A minibinder for a DUF3558 domain-containing protein

The starting design is a helical minibinder of 64 residues, lying across strands, helices and loops of its target, a DUF3558 domain-containing protein from Streptosporangiaceae. All structures and outcomes here are model predictions, untested by experiment.

Target sequence: MRSLRPPVALAVVLLSTACTAGDLPPSTSTPVSTRVIADSAPYLCKFVPEQAFRLVTGISGPLKELADGTDQDGACRTPDAYPNPLGLGWATTGDFGSILEDKRKAYTEHGAVTLPSDLGEGLAVHVPNGPLTGQPYEVVAKFRCGGKERLLTMFFAQFAKGRDAIRDMIELMRIAQKRYGRLYACTPGK

Starting design: RELSKREILERFKEYKDEFLEELEGYSDIFENADSMSEEEFDKELKKLILFFRLRFGDELFKER

In silico complex, binder last:
């Protein structure tokens, strides 16, 4: 009779109700357009909170990772769909100033937004009808971490209706730099 | 074996139409590589190498 009661481990399961499951409770009264990006595990491509990514893109299907390169210089993408919903790159070598200047020149006519200075030097942009890749959204930043320059870039295929894609990309970059500092034991901006 | 700079450039040309607007500023190396100085070619190629590494990691630099 009472031997069917769960052990103390099931009390842990009961204590792990919605608040630790990793899924936000559905909020039918909060529109997608006003929901705040949260920095929580699990992460896509090391740097992007999956729940935040799904919120801002509206993607509900499978998201697998395909990564290549090294911890210092590499890329990761989500190849489950074409165009890939997420592409992400990181580098410690290269002429980051020159590539950012070229992007600034190319994207000024598309309303590229300069990142806040606490994120280093970079931009966020939406290039509609531009690339054939189907990833028309880009955020890129050069920032210091551990006394060395680093580059992070993220590419997105879509943003959910009603989201401010530029603002969301800036916040995702903020989270990604914090993740970078945690993964590689450095303080972004220093 | 490591690919030559020209072999790498030929692989990047496969993606020219896919990244048309993003690569618009690199049209000189795609069109005029043979008439560029070696210094100009190397500088522009290094920028393309970074561009593609940030999207594909090392995939485009390996023998197929």
């Amino acid at each position: 009779m009472r031997s069917l009661r769960p052990p103390v481990a099931l009390a842990v399961v009961l204590l792990s109700t919605a608040c630790t499951a990793g899924d936000l409770p559905p909020s039918t009264s909060t529109p997608v357009s006003t929901r705040v990006i949260a920095d929580s595990a699990p992460y896509l491509c090391k740097f992007v909170p999956e729940q935040a990514f799904r919120l801002v893109t509206g993607i509900s299907g499978p998201l697998k990772e395909l990564a290549d390169g090294t911890d210092q210089d590499g890329a990761c993408r989500t190849p489950d769909a074409y165009p890939n919903p997420l592409g992400l790159g990181w580098a410690t070598t290269g002429d980051f100033g020159s590539i950012l200047e070229d992007k600034r020149k190319a994207y000024t006519e598309h309303g590229a937004v300069t990142l806040p200075s606490d994120l280093g030097e970079g931009l966020a942009v939406h290039v509609p009808n531009g690339p054939l890749t189907g990833q028309p959204y880009e955020v890129v930043a050069k920032f210091r971490c551990g006394g060395k320059e680093r580059l992070l870039t993220m590419f997105f295929a879509q943003f959910a209706k009603g989201r401010d894609a530029i603002r969301d990309m800036i916040e995702l970059m903020r989270i990604a730099q914090k993740r970078y500092g945690r993964l590689y034991a450095c303080t972004p901006g220093k | 074996r490591e690919l030559s700079k020209r072999e790498i450039l030929e692989r990047f040309k496969e993606y020219k139409d896919e990244f048309l607007e993003e690569l618009e500023g690199y049209s000189d190396i795609f069109e005029n590589a043979d008439s560029m100085s070696e210094e100009e070619f190397d500088k522009e190629l290094k920028k393309l190498i970074l561009f593609f590494r940030l999207r594909f990691g090392d995939e485009l630099f390996k023998e197929r």

The binder's fourth helix sets Leu50 against target Phe96 and Ile99, and Leu54 against target Gly89, Trp90, Leu151 and Thr153. On the same helix, Lys47 forms a salt bridge with target Asp102 and Arg55 rests on target Phe155. The following loop meets target Asp68 and Arg77, while binder residues 18 to 22 lie along target Tyr107, His110, Pro131 and Thr133. Each round changes the template, meaning the best binder so far, and is compared with it.

Round 1 puts arginine in place of Glu18, aspartate in place of Phe56 and glutamine in place of Glu59. The calculation disfavors the variant and cannot place it reliably. In the template, Glu59 pairs with target Arg77, and Phe56 grazes target Asp68. Neutralizing that salt bridge or adding an acid near Asp68 could hurt, though the changes are not separated.

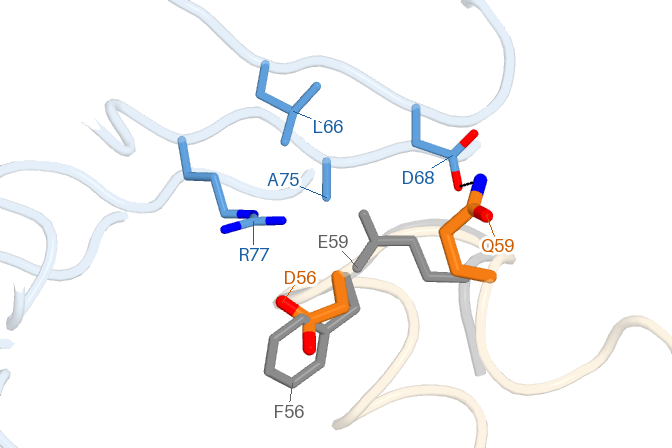
Glutamine in place of Glu59 and aspartate in place of Phe56, with old side chains gray, new ones orange, and target Leu66, Asp68, Ala75 and Arg77 blue. Dashes in these pictures mark polar contacts in a single prediction; the text follows the consensus of the predictions, so the two can differ.

Round 2 tries phenylalanine in place of both Tyr26 and Asp58, with glycine in place of Glu59. This is far inferior by the score, and its pose is uncertain. The backbones of binder Asp58 and Glu59 normally hydrogen-bond to target Asp68. Glycine may loosen that loop as well as giving up the salt bridge.

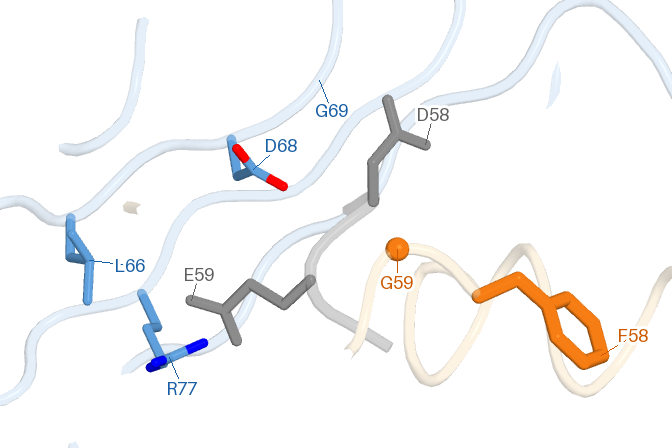
Glycine in place of Glu59 and phenylalanine in place of Asp58, overlaid on the template's pose near target Asp68 and Arg77.

Round 3 combines leucine in place of Glu21, asparagine in place of Asp58 and tryptophan in place of Glu59. The set is disfavored, with no dependable model of the complex. Leucine cannot keep Glu21's hydrogen bond to target His110, and tryptophan offers target Arg77 no countercharge. Which change matters most is unresolved.

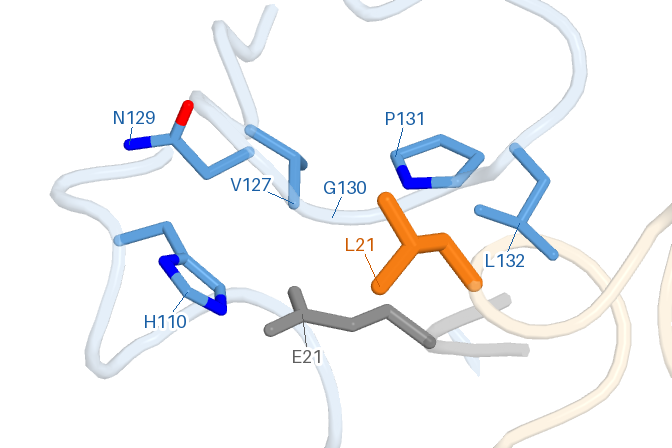
Leucine in place of Glu21, overlaid on the template's pose near target His110, Val127 and Pro131.

Round 4 has tyrosine in place of Asp17 and lysine in place of Asp58, and is inferior by the score. Binder Asp17 only skims target Leu132, while Asp58 sits near the like charge of target Asp68. Lysine might be expected to relieve that repulsion, but the pose becomes uncertain, and the old contacts do not explain the loss.

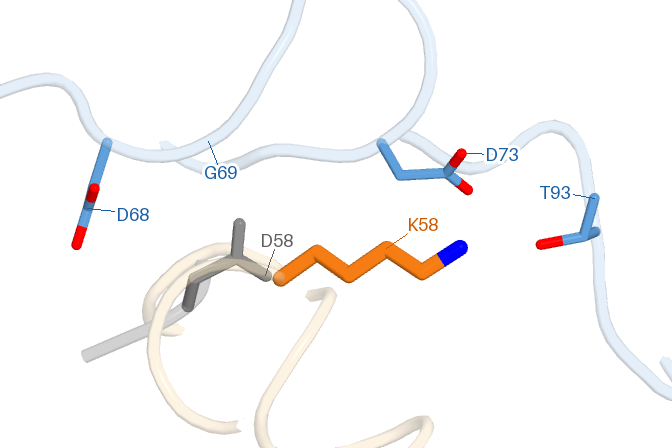
Lysine in place of Asp58, with target Asp68, Gly69, Asp73 and Thr93.

Round 5 makes one change, glutamine in place of Glu18, which the calculation disfavors. The glutamate rests against target Thr133, whereas glutamine merely brushes target Leu132. A new hydrogen bond from binder Lys47 to target Ser98 does not compensate. Since the two side chains are similar in size, the charge may help seat this part of the binder.

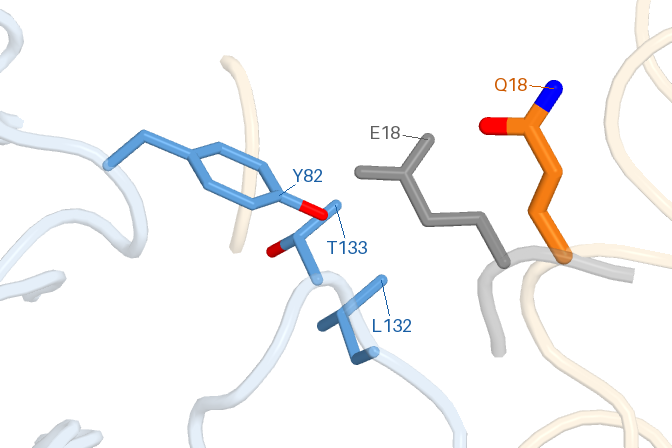
Glutamine in place of Glu18, beside target Tyr82, Leu132 and Thr133.

Round 6 pairs glutamine in place of Tyr26 with threonine in place of Leu54. The result is inferior by the score and cannot be positioned with confidence. Leu54 covers a largely nonpolar patch on the target's strands, which the shorter, more polar threonine probably fills poorly. Losing Tyr26's light contact with target Ile99 and Asp102 may also count.

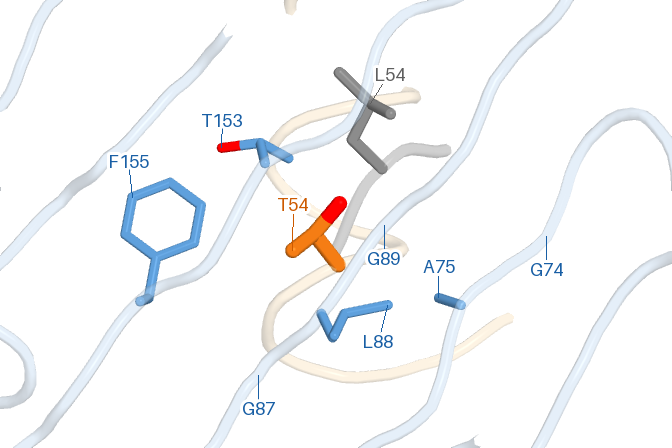
Threonine in place of Leu54, facing target Gly89, Thr153 and Phe155.

Round 7 puts arginine in place of Glu18 and leucine in place of Lys62. The calculation strongly disfavors the pair, and no trustworthy pose emerges. One change reverses the charge beside target Thr133, and the other removes a salt bridge to target Asp68. Either or both could be responsible.

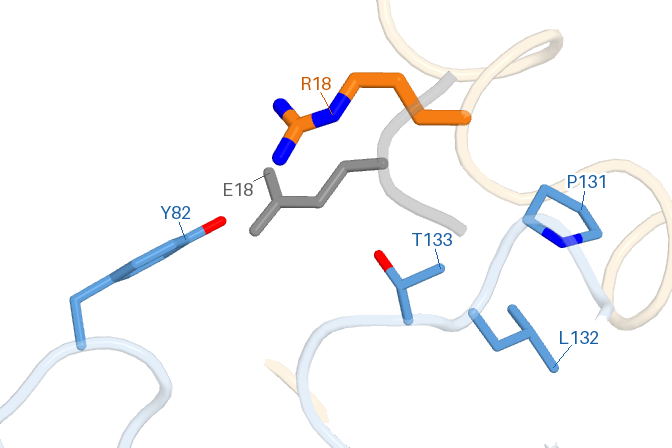
Arginine in place of Glu18, with target Tyr82, Pro131, Leu132 and Thr133.

Round 8 uses arginine in place of both Glu10 and Glu14, and is inferior by the score. Neither glutamate, on the binder's first helix, touches the target consistently, yet the variant's placement is doubtful. Contacts give no explanation, although the shift in overall charge might matter.

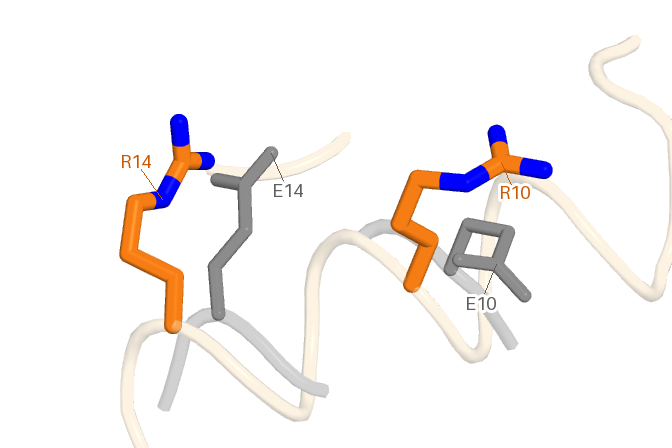
Arginine in place of Glu10 and Glu14, with no target residue near enough to draw.

Round 9 tries glutamate in place of Asp17 and proline in place of Gly25. The calculation favors the pair, which becomes the template. Binder position 17 grazes target Leu132 as before, but proline sits against Asp102 and Ala106 on a target helix, where glycine makes no lasting contact. Binder Lys47 gains a hydrogen bond to target Ser98, and binder Glu21 settles against target His110, near the like charge of target Glu109. Proline plausibly adds surface and stiffens its loop, though it is not tested alone.

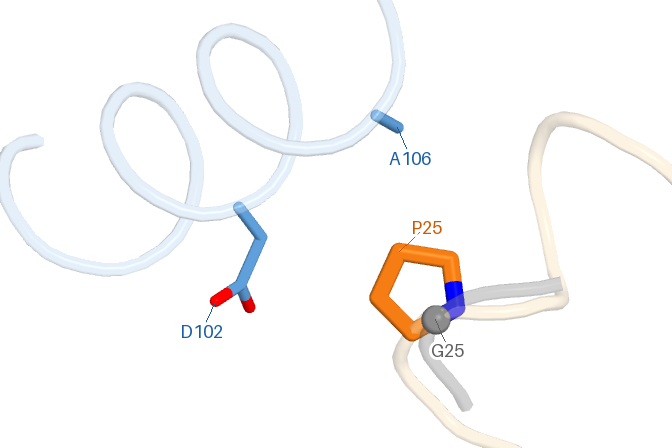
Proline in place of Gly25, beside target Asp102 and Ala106.

Round 10 puts phenylalanine in place of Glu22 and is far inferior by the score. The glutamate lies against target Tyr107 and Pro131. Those neighbors might seem to suit an aromatic ring, but the binder loses its well-defined pose. The ring may be too bulky, or the negative charge may be needed.

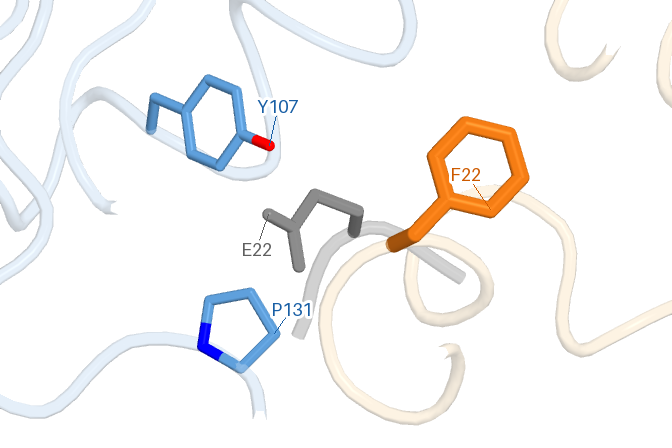
Phenylalanine in place of Glu22, overlaid on the template's pose by target Tyr107 and Pro131.

Round 11 brings asparagine in place of Glu18 and serine in place of Arg53. The variant is strongly disfavored and its placement unclear. In this template Glu18 leans on target Leu132, their backbones sharing a hydrogen bond, while Arg53 skims target residues 73 to 75. Both replacements are shorter and poorer helix formers, so they may unsettle the binder's shape.

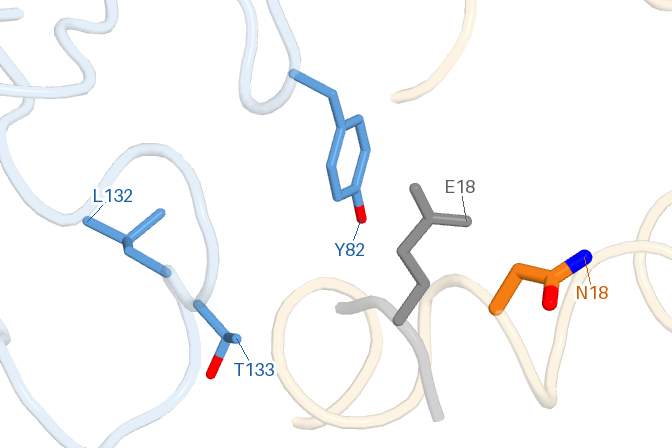
Asparagine in place of Glu18, near target Tyr82, Leu132 and Thr133.

Round 12 tests valine in place of Glu59, which the calculation strongly disfavors. No reliable complex is predicted. Valine cannot form the salt bridge to target Arg77, and its branched side chain may disturb the backbone hydrogen bond to target Asp68. This isolated change suggests that losing Glu59 also contributes in rounds 1 to 3.

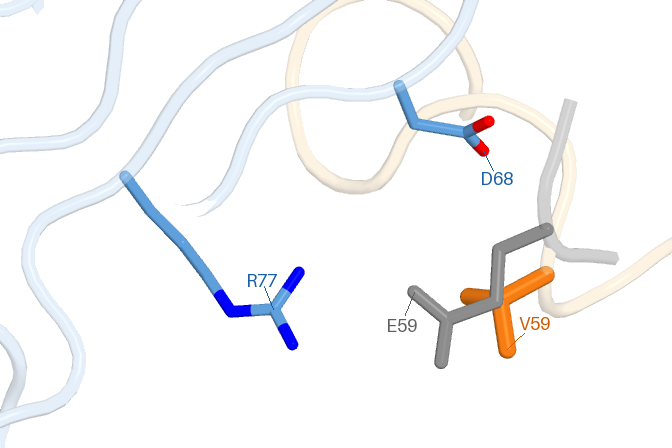
Valine in place of Glu59, with target Asp68 and Arg77.

Round 13 tests valine in place of Glu21, which is superior by the score and joins the template. The glutamate hydrogen-bonds to target His110 but lies near the acidic target Glu109. Valine instead nestles against target Tyr107 and Val127. Nonpolar contact and reduced repulsion seem to outweigh the loss of that bond and of the one between binder Lys47 and target Ser98.

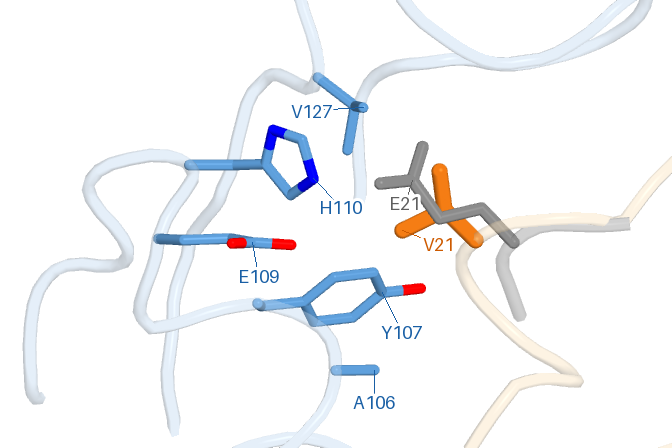
Valine in place of Glu21, among target Tyr107, Glu109, His110 and Val127.

Round 14 combines threonine in place of Leu50, asparagine in place of Arg53 and glutamate in place of Arg55. It is far inferior by the score, with an uncertain pose. In the template, Leu50 covers target Phe96 and Ile99, and Arg55, although near target Lys103, rests on target Phe155 and pairs with target Glu138. Shrinking the hydrophobic contact and setting acid against acid are both plausible costs.

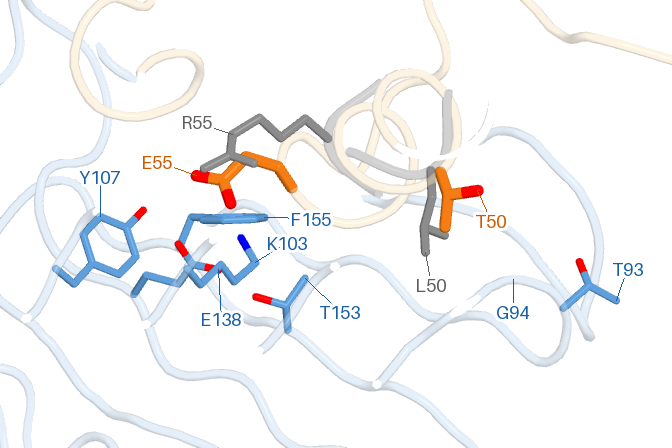
Glutamate in place of Arg55 and threonine in place of Leu50, overlaid on the template's pose with target Gly94, Lys103, Glu138 and Phe155.

Round 15 has phenylalanine in place of both Tyr15 and Pro25, and asparagine in place of Glu44. The calculation strongly disfavors it. Binder positions 15 and 44 make no steady contact before or after. Phe25 reaches target Ala106, Tyr107 and Pro131, while binder Val21 leaves target Tyr107 and Val127 for Pro131, and binder Glu22 also loses Tyr107. The large ring appears to displace its neighbors. New contacts from binder Leu50 to target Gly94 and from binder Arg55 to target Gln135 do not make up the difference.

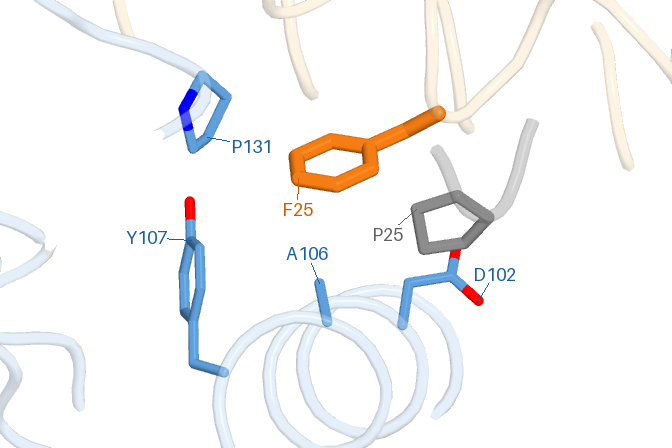
Phenylalanine in place of Pro25, with target Asp102, Ala106, Tyr107 and Pro131.

Round 16 puts lysine in place of Glu22 and is far inferior by the score. The glutamate lies on target Tyr107, whereas the variant has no dependable placement. Together with round 10, this suggests that the position needs glutamate's charge or shape, which neither a ring nor a long basic chain supplies.

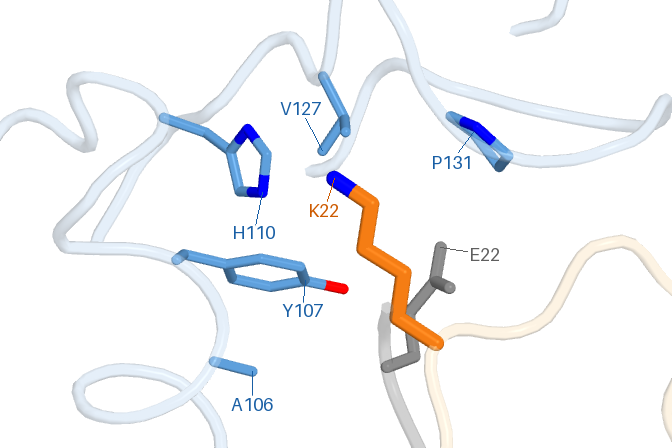
Lysine in place of Glu22, overlaid on the template's pose near target Tyr107, His110 and Pro131.

Round 17 brings threonine in place of Ser4, serine in place of Glu24 and isoleucine in place of Phe51. The calculation favors the set, and all three are kept. Thr4 makes no steady contact, and Ser24 just reaches target Ala106. Ile51 fits against target Ile99, which phenylalanine only grazes. Binder Lys47 now also meets Ile99, and binder Glu22 gains a salt bridge to target Lys103, though near the like charge of target Glu138. The smaller isoleucine may allow closer seating, but no change is isolated.

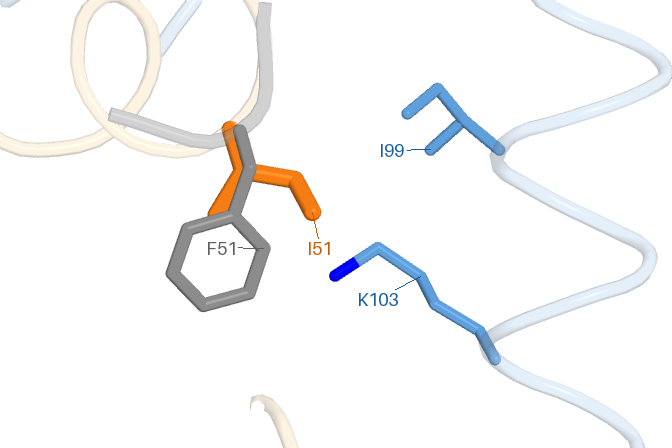
Isoleucine in place of Phe51, beside target Ile99 and Lys103.

The resulting design is the best overall, far superior to the start by the score, and its interface is predicted with confidence. It carries Thr4, Glu17, Val21, Ser24, Pro25 and Ile51.

Final design: RELTKREILERFKEYKEEFLVELSPYSDIFENADSMSEEEFDKELKKLILIFRLRFGDELFKER

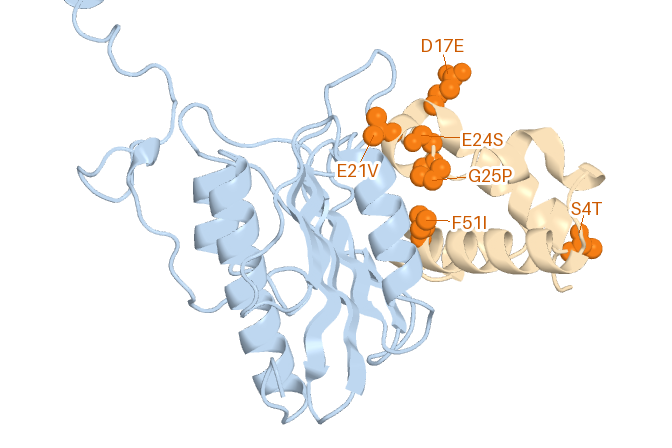
The final complex, with the target pale blue, the binder pale orange and side chains that differ from the start as orange spheres.

Against this target, the predictions favor an aliphatic face on the binder's fourth helix: Leu50 and Ile51 around target Ile99, and Leu54 on the strands. Basic residues flank it, with Lys47 pairing with target Asp102 and Arg55 meeting target Gln135 and Phe155. Compact nonpolar residues suit binder positions 21 and 25, along the target's helical surface, and binder Tyr26 adds a hydrogen bond to target Asp102.

The predictions also favor keeping three binder glutamates, each supported by a single change: Glu18, which ends up hydrogen-bonded to target Tyr82, Glu22 by target Lys103 and Tyr107, and Glu59 at target Arg77. Target Asp68 is held by binder Lys62 and the backbone of binder residues 58 and 59. The clearest thing to avoid is replacing those glutamates. With less certainty, because the changes come in groups, the predictions also argue against a bulky ring at binder position 25, small polar residues at 50 or 54, and losing the positive charge at 55 or 62.